# Editing a minibinder against a quercetin dioxygenase-like cupin

The target is a quercetin dioxygenase-like cupin family protein from Pseudomonadota: MNLALGREARTGLALVVAVAAAALLWQPWSRPWVQLAESPAGATASARPATEVKRLSCEPLADMPGKVVTTLQVDFPPNGYSPAHRHPGAVTAIVLSGQVRSQMQGLPAQTYSAGQTWFEPSRELHLFAENPSASEPARLLAVIVSDEHCGPLVIPEPAADHRH

The starting binder has 88 residues: MLSEEEKEKLVKKVVKILKKNEEHRKFLEKLIENPDTSDLQEYINFLAAFIEVAKELGYDLELDETYKVFRVFHEYVMEEHEKLKRRQ

Co-folded model of the target and the binder:
Amino acid sequence: MNLALGREARTGLALVVAVAAAALLWQPWSRPWVQLAESPAGATASARPATEVKRLSCEPLADMPGKVVTTLQVDFPPNGYSPAHRHPGAVTAIVLSGQVRSQMQGLPAQTYSAGQTWFEPSRELHLFAENPSASEPARLLAVIVSDEHCGPLVIPEPAADHRH
Amino acid sequence: MLSEEEKEKLVKKVVKILKKNEEHRKFLEKLIENPDTSDLQEYINFLAAFIEVAKELGYDLELDETYKVFRVFHEYVMEEHEKLKRRQ
Repeated sequence: MNLALGREARTGLALVVAVAAAALLWQPWSRPWVQLAESPAGATASARPATEVKRLSCEPLADMPGKVVTTLQVDFPPNGYSPAHRHPGAVTAIVLSGQVRSQMQGLPAQTYSAGQTWFEPSRELHLFAENPSASEPARLLAVIVSDEHCGPLVIPEPAADHRH
Repeated sequence: MLSEEEKEKLVKKVVKILKKNEEHRKFLEKLIENPDTSDLQEYINFLAAFIEVAKELGYDLELDETYKVFRVFHEYVMEEHEKLKRRQ
């Protein structure tokens, strides 16, 4: 019985290997111009669920010309994760529901519950934020004061993004 | 230091290159359709790719200059968003 399956399995295995090799050779979209567009994080399909960010407001600060304050809602599904990044301005994060575990570079990681806050000094490295619950979502507000427009308020730090 | 015009040109060049990658093109289309809401991991990955393409074009930007270029990229996204709304 095993010998008969072995012959068909070996034939099937050989075909799978040949197809895989041919697929690697048939990657014309990976030519130079596509390579310029390839992200080092092209394998960024994280096993952990993505977080969603929604900008709720962005207001100019009349008493501080050239500054805006932006309010973001950040939703973490169960096991949700935010990779390493910096902000171009100071951030106050306020947990609205659930729990968020967060670590700034140079400080221990801490878990924050609803009503608790943490501070991110301008341009300091936020190593990660995550929802430690496997069953309950979490939500926070991030309030950011910055010099620029209401645009992207994260600067990637992929080299620091190590799973815990 | 890049001028505003130089930042605008850089953003257009980088976006043109990134749109050749299907994943980045699809993310950019989603961002233009709904600029206020995004998947944070996809956005961070897109911005990381943006930085790498800029570097390959000869613009190895420091942190503060990268932030200023990202502001100009946001202006590009909002401009495209408004164009999309007017066509509908």

The site has two parts. Binder residues 36 to 40 form backbone hydrogen bonds with target T51, V53 and R55, along a strand edge. The binder's third and fourth helices cover target loops that include P83 to P88, R123 and E148 to P156.

All structures and binding effects here are computed predictions, not laboratory measurements. Edits are always to the binder, and each mutant is compared with the incumbent, the best design so far.

## D36V/H74Q

Does D36V/H74Q raise binding? It doesn't; predicted binding falls, and the start remains the incumbent. In the binder's loop, V36 keeps the backbone bond to target R55 but cannot form aspartate's salt bridge. On helix 4, Q74 trades contact with target C150 for a hydrogen bond to the G151 backbone. The lost charge pair may matter, but the second edit and a shifted pose cloud the cause.

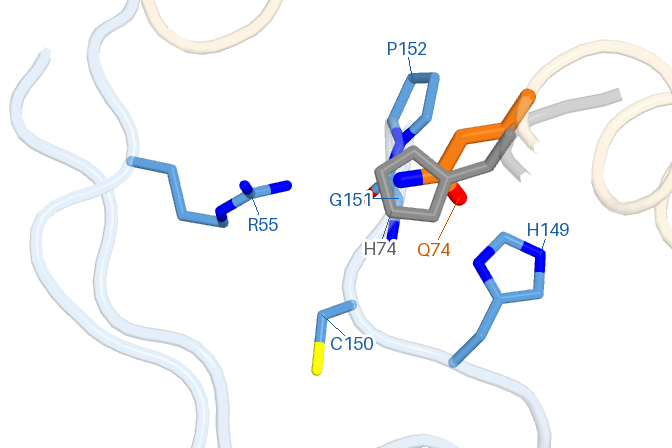
H74Q near target R55 and H149 to P152, with the old side chain gray, the new one orange and target residues blue. Throughout, dashed lines are the polar contacts of just the one model drawn; the discussion ignores those that don't recur across predictions.

## S38Y

Had the binder carried S38Y, would it hold the target more firmly? Yes, far more firmly in the model, and this mutant becomes the incumbent. Both residues pair with the backbone of target V53, but tyrosine also rests against that valine. Covering this hydrophobic spot plausibly reinforces the strand pairing. The pose shifts too, bringing binder I44 against target H85.

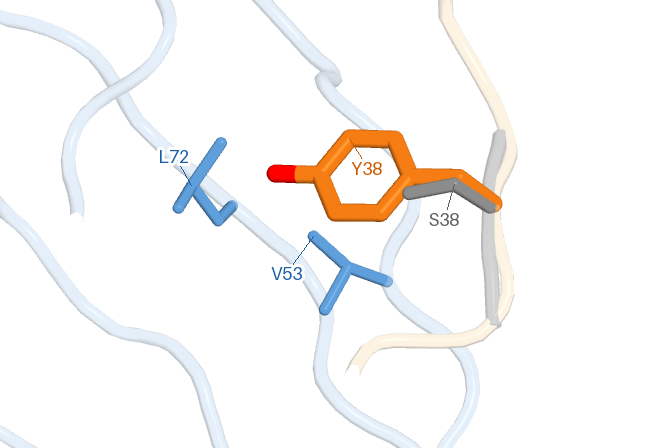
S38Y beside target V53 and L72.

## Y38T/L63V

How does Y38T/L63V affect complex formation? It is predicted to be disfavoured, so the incumbent stays. T38 keeps only the backbone bond to target V53. On helix 4, the shorter V63 still reaches target I155 but loses R86 and R123. Either loss of packing could be responsible.

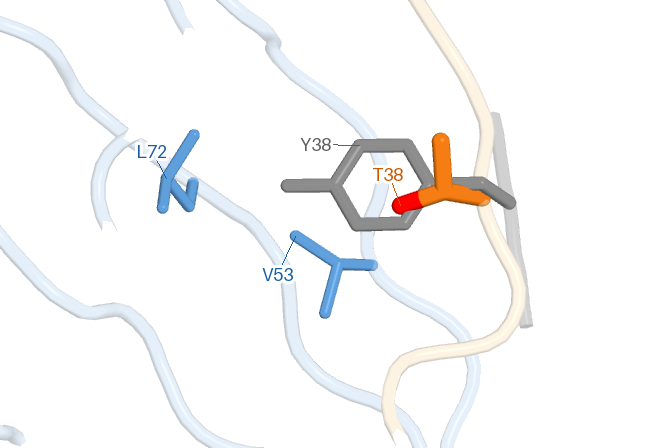
Y38T beside target V53 and L72.

## L40W

What does L40W do to binding? It leaves predicted binding about the same and is not kept. On helix 3, leucine contacts target T51 and V53. Tryptophan extends to S82, H85 and V154 as well and hydrogen-bonds to S82, while binder I44 moves from target H85 to V154. The added contacts bring no evident benefit.

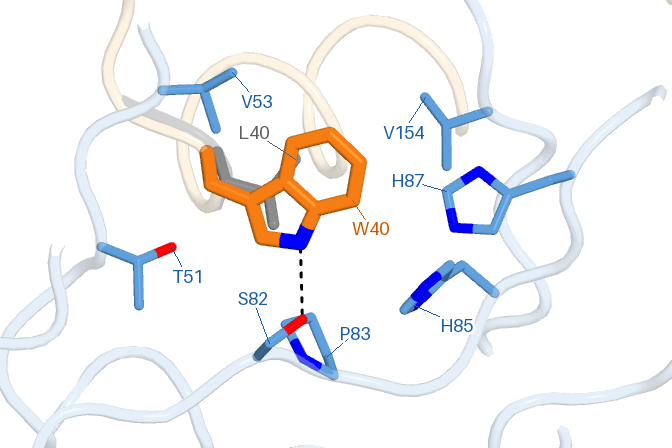
L40W among target T51, V53, S82, H85 and V154.

## D39N/Y67F

Does D39N/Y67F strengthen binding? It does in the prediction, and both edits join the incumbent. Position 39 only grazes target A50 and T51 either way. On helix 4, F67 gives up tyrosine's hydrogen bond to the target D147 backbone, keeps P88, and adds H87 and I155. A wholly nonpolar ring may settle better between these loops, although removing the charge at 39 could also contribute.

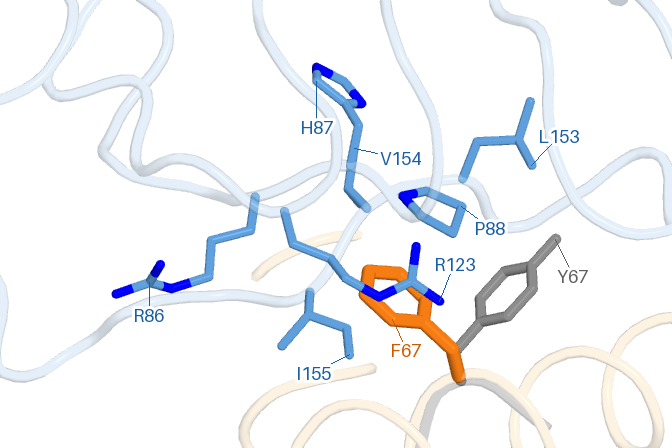
Y67F among target H87, P88, V154 and I155.

## T66M

Would the binder grip more firmly with T66M? No, its modelled grip is weaker, and T66 stays. Threonine on helix 4 lies against target I155, whereas methionine finds no lasting partner. Binder I44 and F70 also lose target P156 and P152, respectively. The longer side chain may fit poorly and unsettle nearby packing.

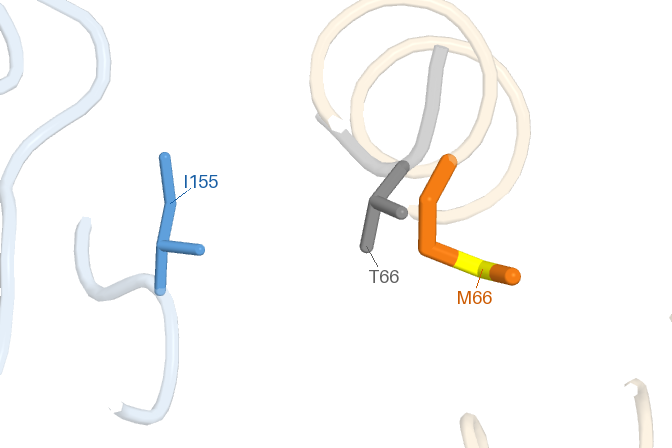
T66M near target I155.

## Y38I/I51W

What outcome is expected for complex formation with Y38I/I51W? It is predicted to be strongly disfavoured, and neither edit is kept. I38 still contacts target V53, while W51 on helix 3 presses on target I155 and P156, which isoleucine only brushes. The pose shifts, and binder L63, T66 and F67 all lose contacts. Tryptophan's bulk may displace the helices, but its effect cannot be separated from the loss of tyrosine.

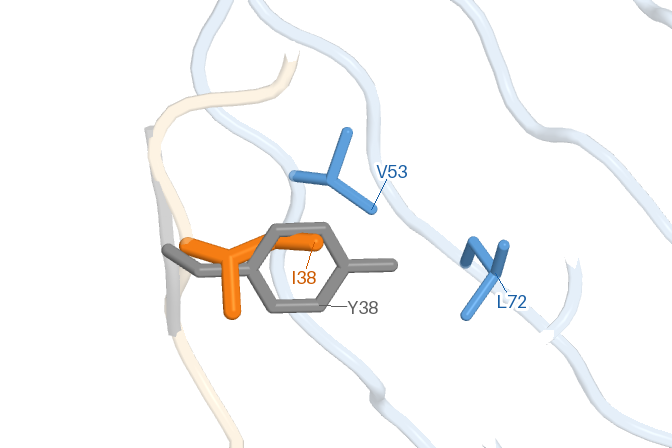
Y38I beside target V53 and L72.

## F67M/F73I

What effect does F67M/F73I have on binding? Computed binding is essentially unchanged, so the incumbent stands. M67 retains target P88 and I155 but not H87, and I73 loses a faint touch on target P152. A flexible hydrophobic chain seems able to stand in for the ring at 67, at least in this pairing.

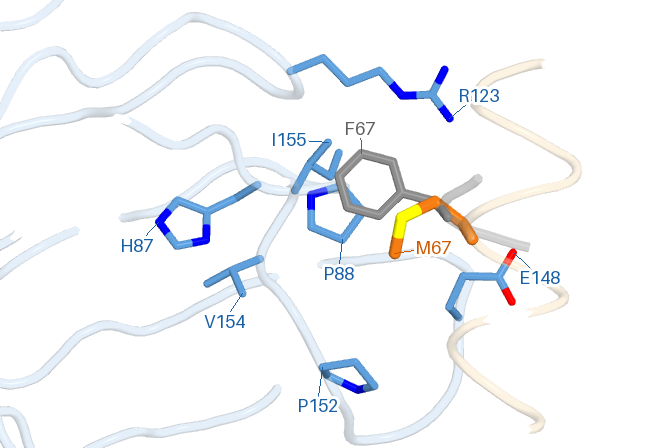
F67M among target H87, P88, V154 and I155.

## E23R/L40A

Does E23R/L40A improve binding? It doesn't; predicted binding is flat, and the edits are dropped. Position 23 on helix 2 has no stable target contact with either charge. In a shifted pose, A40 touches target T51 instead of V53 and preserves the backbone bond to T51. Together with L40W, this suggests that side-chain size matters little at 40.

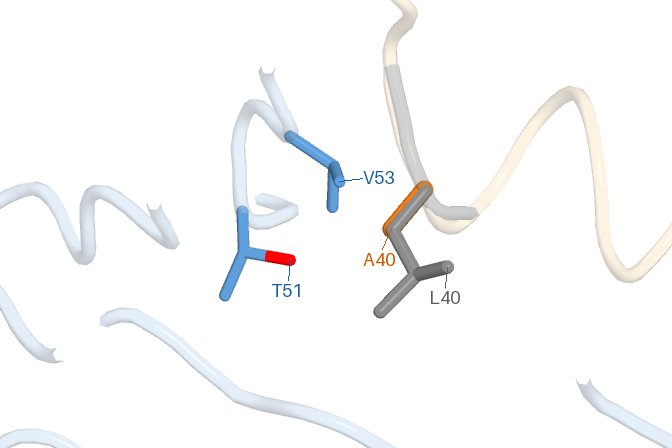
L40A near target T51 and V53, with the old binder laid onto the new pose.

## Y38Q

Had position 38 undergone Y38Q, would the hold be firmer? No, it is predicted to be less firm, and Y38 stays. Glutamine maintains the backbone bond to target V53 but loses the packing against it. This lone edit supports the inference that tyrosine's ring supplies something strand pairing alone does not.

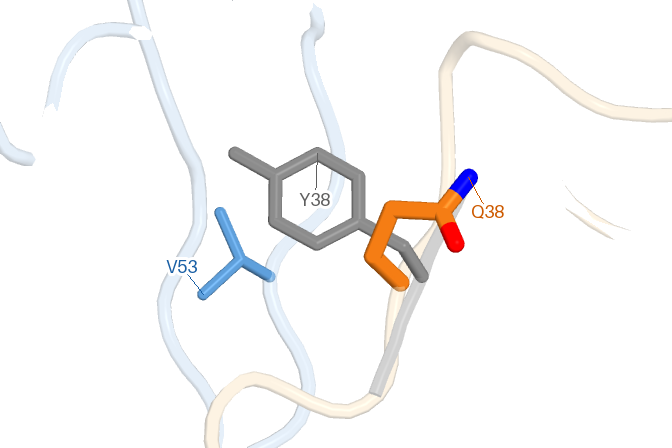
Y38Q beside target V53, with the old binder superimposed on the new pose.

## D36E/Y38S

How does complex formation fare with D36E/Y38S? The model disfavours it, leaving the incumbent in place. Both backbone bonds survive, but S38 no longer covers target V53, and E36 loses the salt bridge and packing with target R55. Glutamate has aspartate's charge, so its extra length presumably spoils that geometry. Its share of the decline is unknown, since serine at 38 already fares worse by itself.

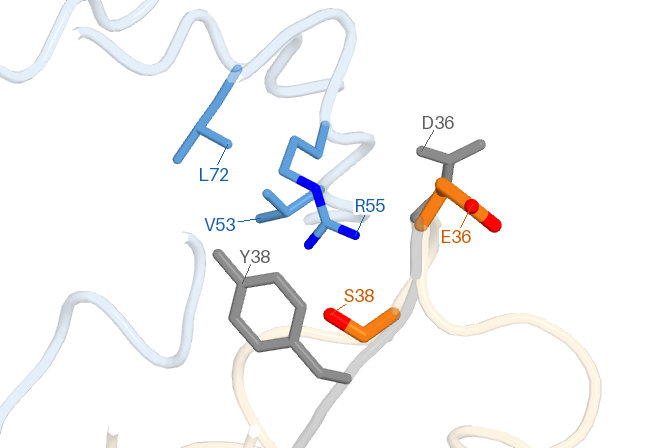
D36E/Y38S alongside target V53, R55 and L72.

## F67R/H74L

What does F67R/H74L do to binding? It impairs predicted binding and is set aside. R67 forms a salt bridge with target D147, but loses H87 and sits near the positive R123. L74 gains target P152 while forfeiting histidine's hydrogen bond to the G151 backbone. Charge repulsion, the missing bond or both may outweigh the new bridge.

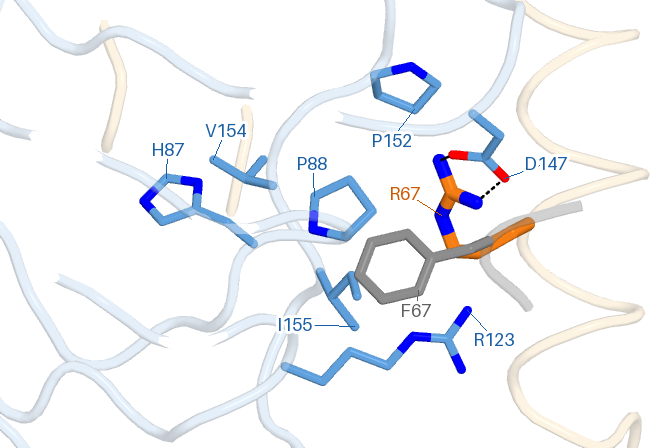
F67R among target H87, P88, R123, D147 and I155.

## A48V/M78Y

Does A48V/M78Y raise binding? It doesn't; modelled binding stays level, and the incumbent is retained. V48 on helix 3 meets target P156 just as alanine does. On helix 4, Y78 lies against target R55 and hydrogen-bonds to it, where methionine hardly reaches. Binder Q41 meanwhile loses target P83. These changes may be minor or may cancel.

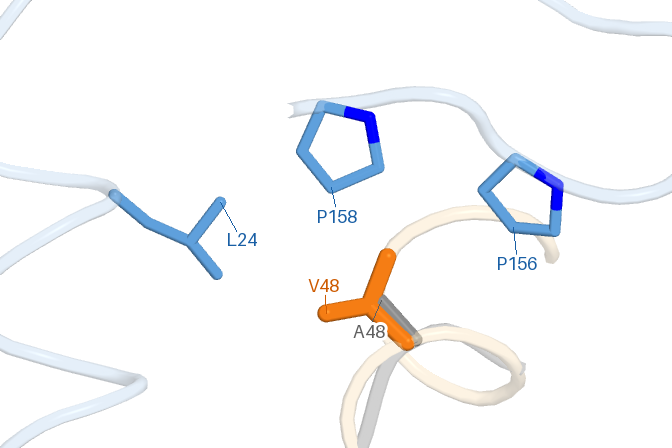
A48V near target L24, P156 and P158, with the old binder overlaid on the new pose.

## T37R/I44M

Would T37R/I44M give a firmer hold on the target? Yes, the predicted hold is firmer, and both edits carry forward. On helix 3, M44 keeps isoleucine's contacts with target P83 and P156 and adds H85 and V154. On the strand, R37 loses target E52 and approaches the like-charged K54. Methionine's longer reach between the loops looks the likelier benefit, but neither edit is tested alone.

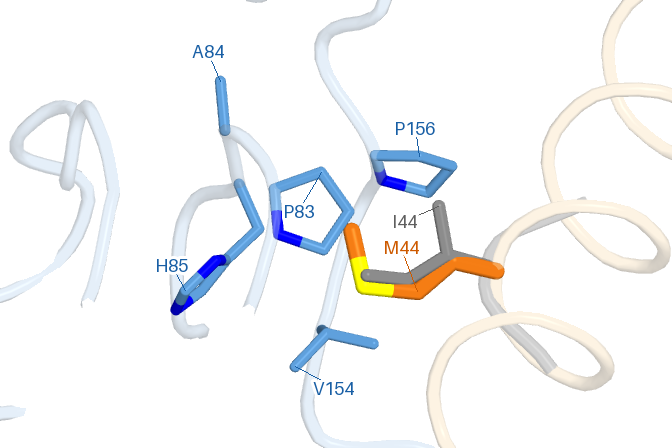
I44M among target P83, A84, H85, V154 and P156.

## M44K/F67V

What is the outlook for complex formation with M44K/F67V? It is predicted to be disfavoured, so M44 and F67 remain. K44 hydrogen-bonds to target S82, H85 and the P83 backbone but loses P156. The smaller V67 keeps target P88 and I155 while losing H87 and V154. The polar bonds may fail to repay the cost of partly burying a charge and thinning the packing.

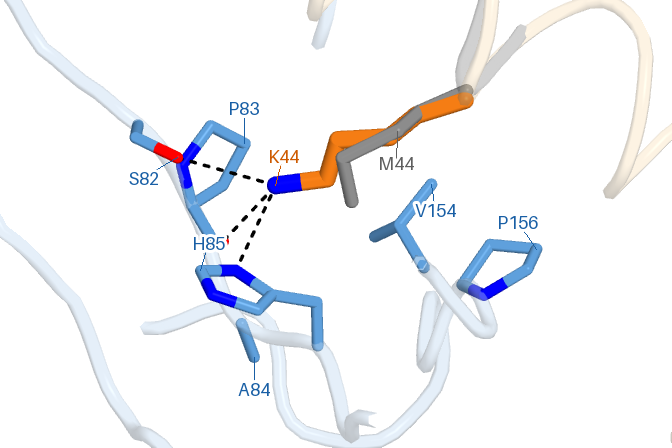
M44K among target S82, P83, H85, V154 and P156.

## Q41K/Y43W

How does Q41K/Y43W change binding? It weakens computed binding, and neither edit is adopted. On helix 3, glutamine at 41 skims target A50 and P83, and lysine skims only A50. Either ring at 43 rests on target P152. The pose shifts, but these contacts do not explain the decline.

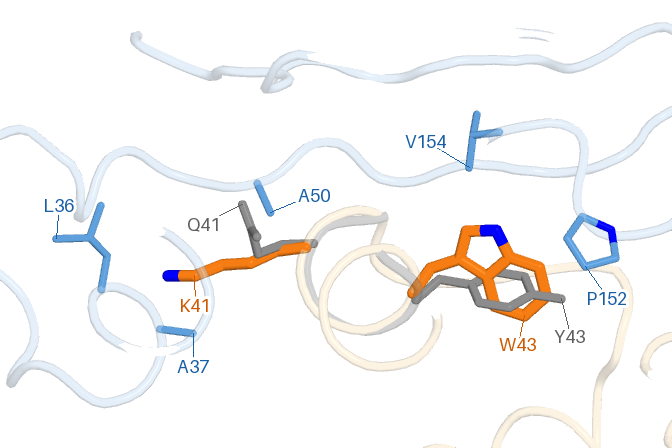
Q41K/Y43W near target A50, P152 and V154, with the old binder laid onto the new pose.

## N39S

Does N39S increase binding? It doesn't; predicted binding is about the same, and N39 stays. Serine, like asparagine, only brushes target A50 and T51, adding a light touch on E52. This strand position seems too peripheral to distinguish the two neutral polar residues.

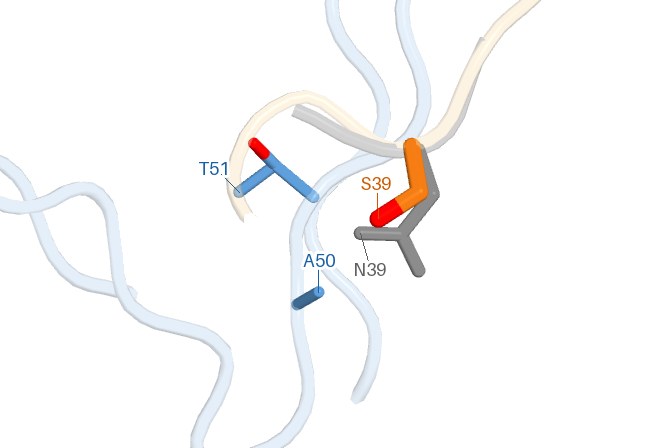
N39S near target A50 and T51, with the old binder superimposed on the new pose.

## The final design and what the target favours

The best design carries T37R/S38Y/D39N/I44M/Y67F: MLSEEEKEKLVKKVVKILKKNEEHRKFLEKLIENPDRYNLQEYMNFLAAFIEVAKELGYDLELDETFKVFRVFHEYVMEEHEKLKRRQ

It is predicted to bind far better than the start, and its interface is modelled with confidence.

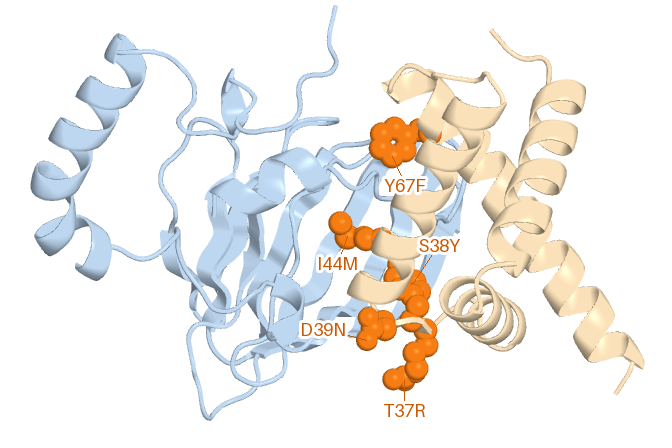
The final complex, with the target pale blue, the binder pale orange and side chains that differ from the start as orange spheres.

Along the target's strand, the predictions favour backbone pairing through binder positions 36, 38 and 40. Tyrosine at 38, covering target V53, is the best-supported choice. Aspartate at 36 supplies a salt bridge to target R55, while position 40 accepts small and large side chains.

Over the loops, the predictions favour hydrophobic residues that fit the available space, though the evidence comes from paired edits. Methionine at 44 spans target P83, H85, V154 and P156, and phenylalanine, or perhaps methionine, at 67 sits against target P88 and I155.

They argue against replacing binder Y38 or putting methionine at 66 and, less certainly, against positive charge at 44 or 67 and a bulky ring at 51. Extra contacts or hydrogen bonds alone do not ensure better predicted binding.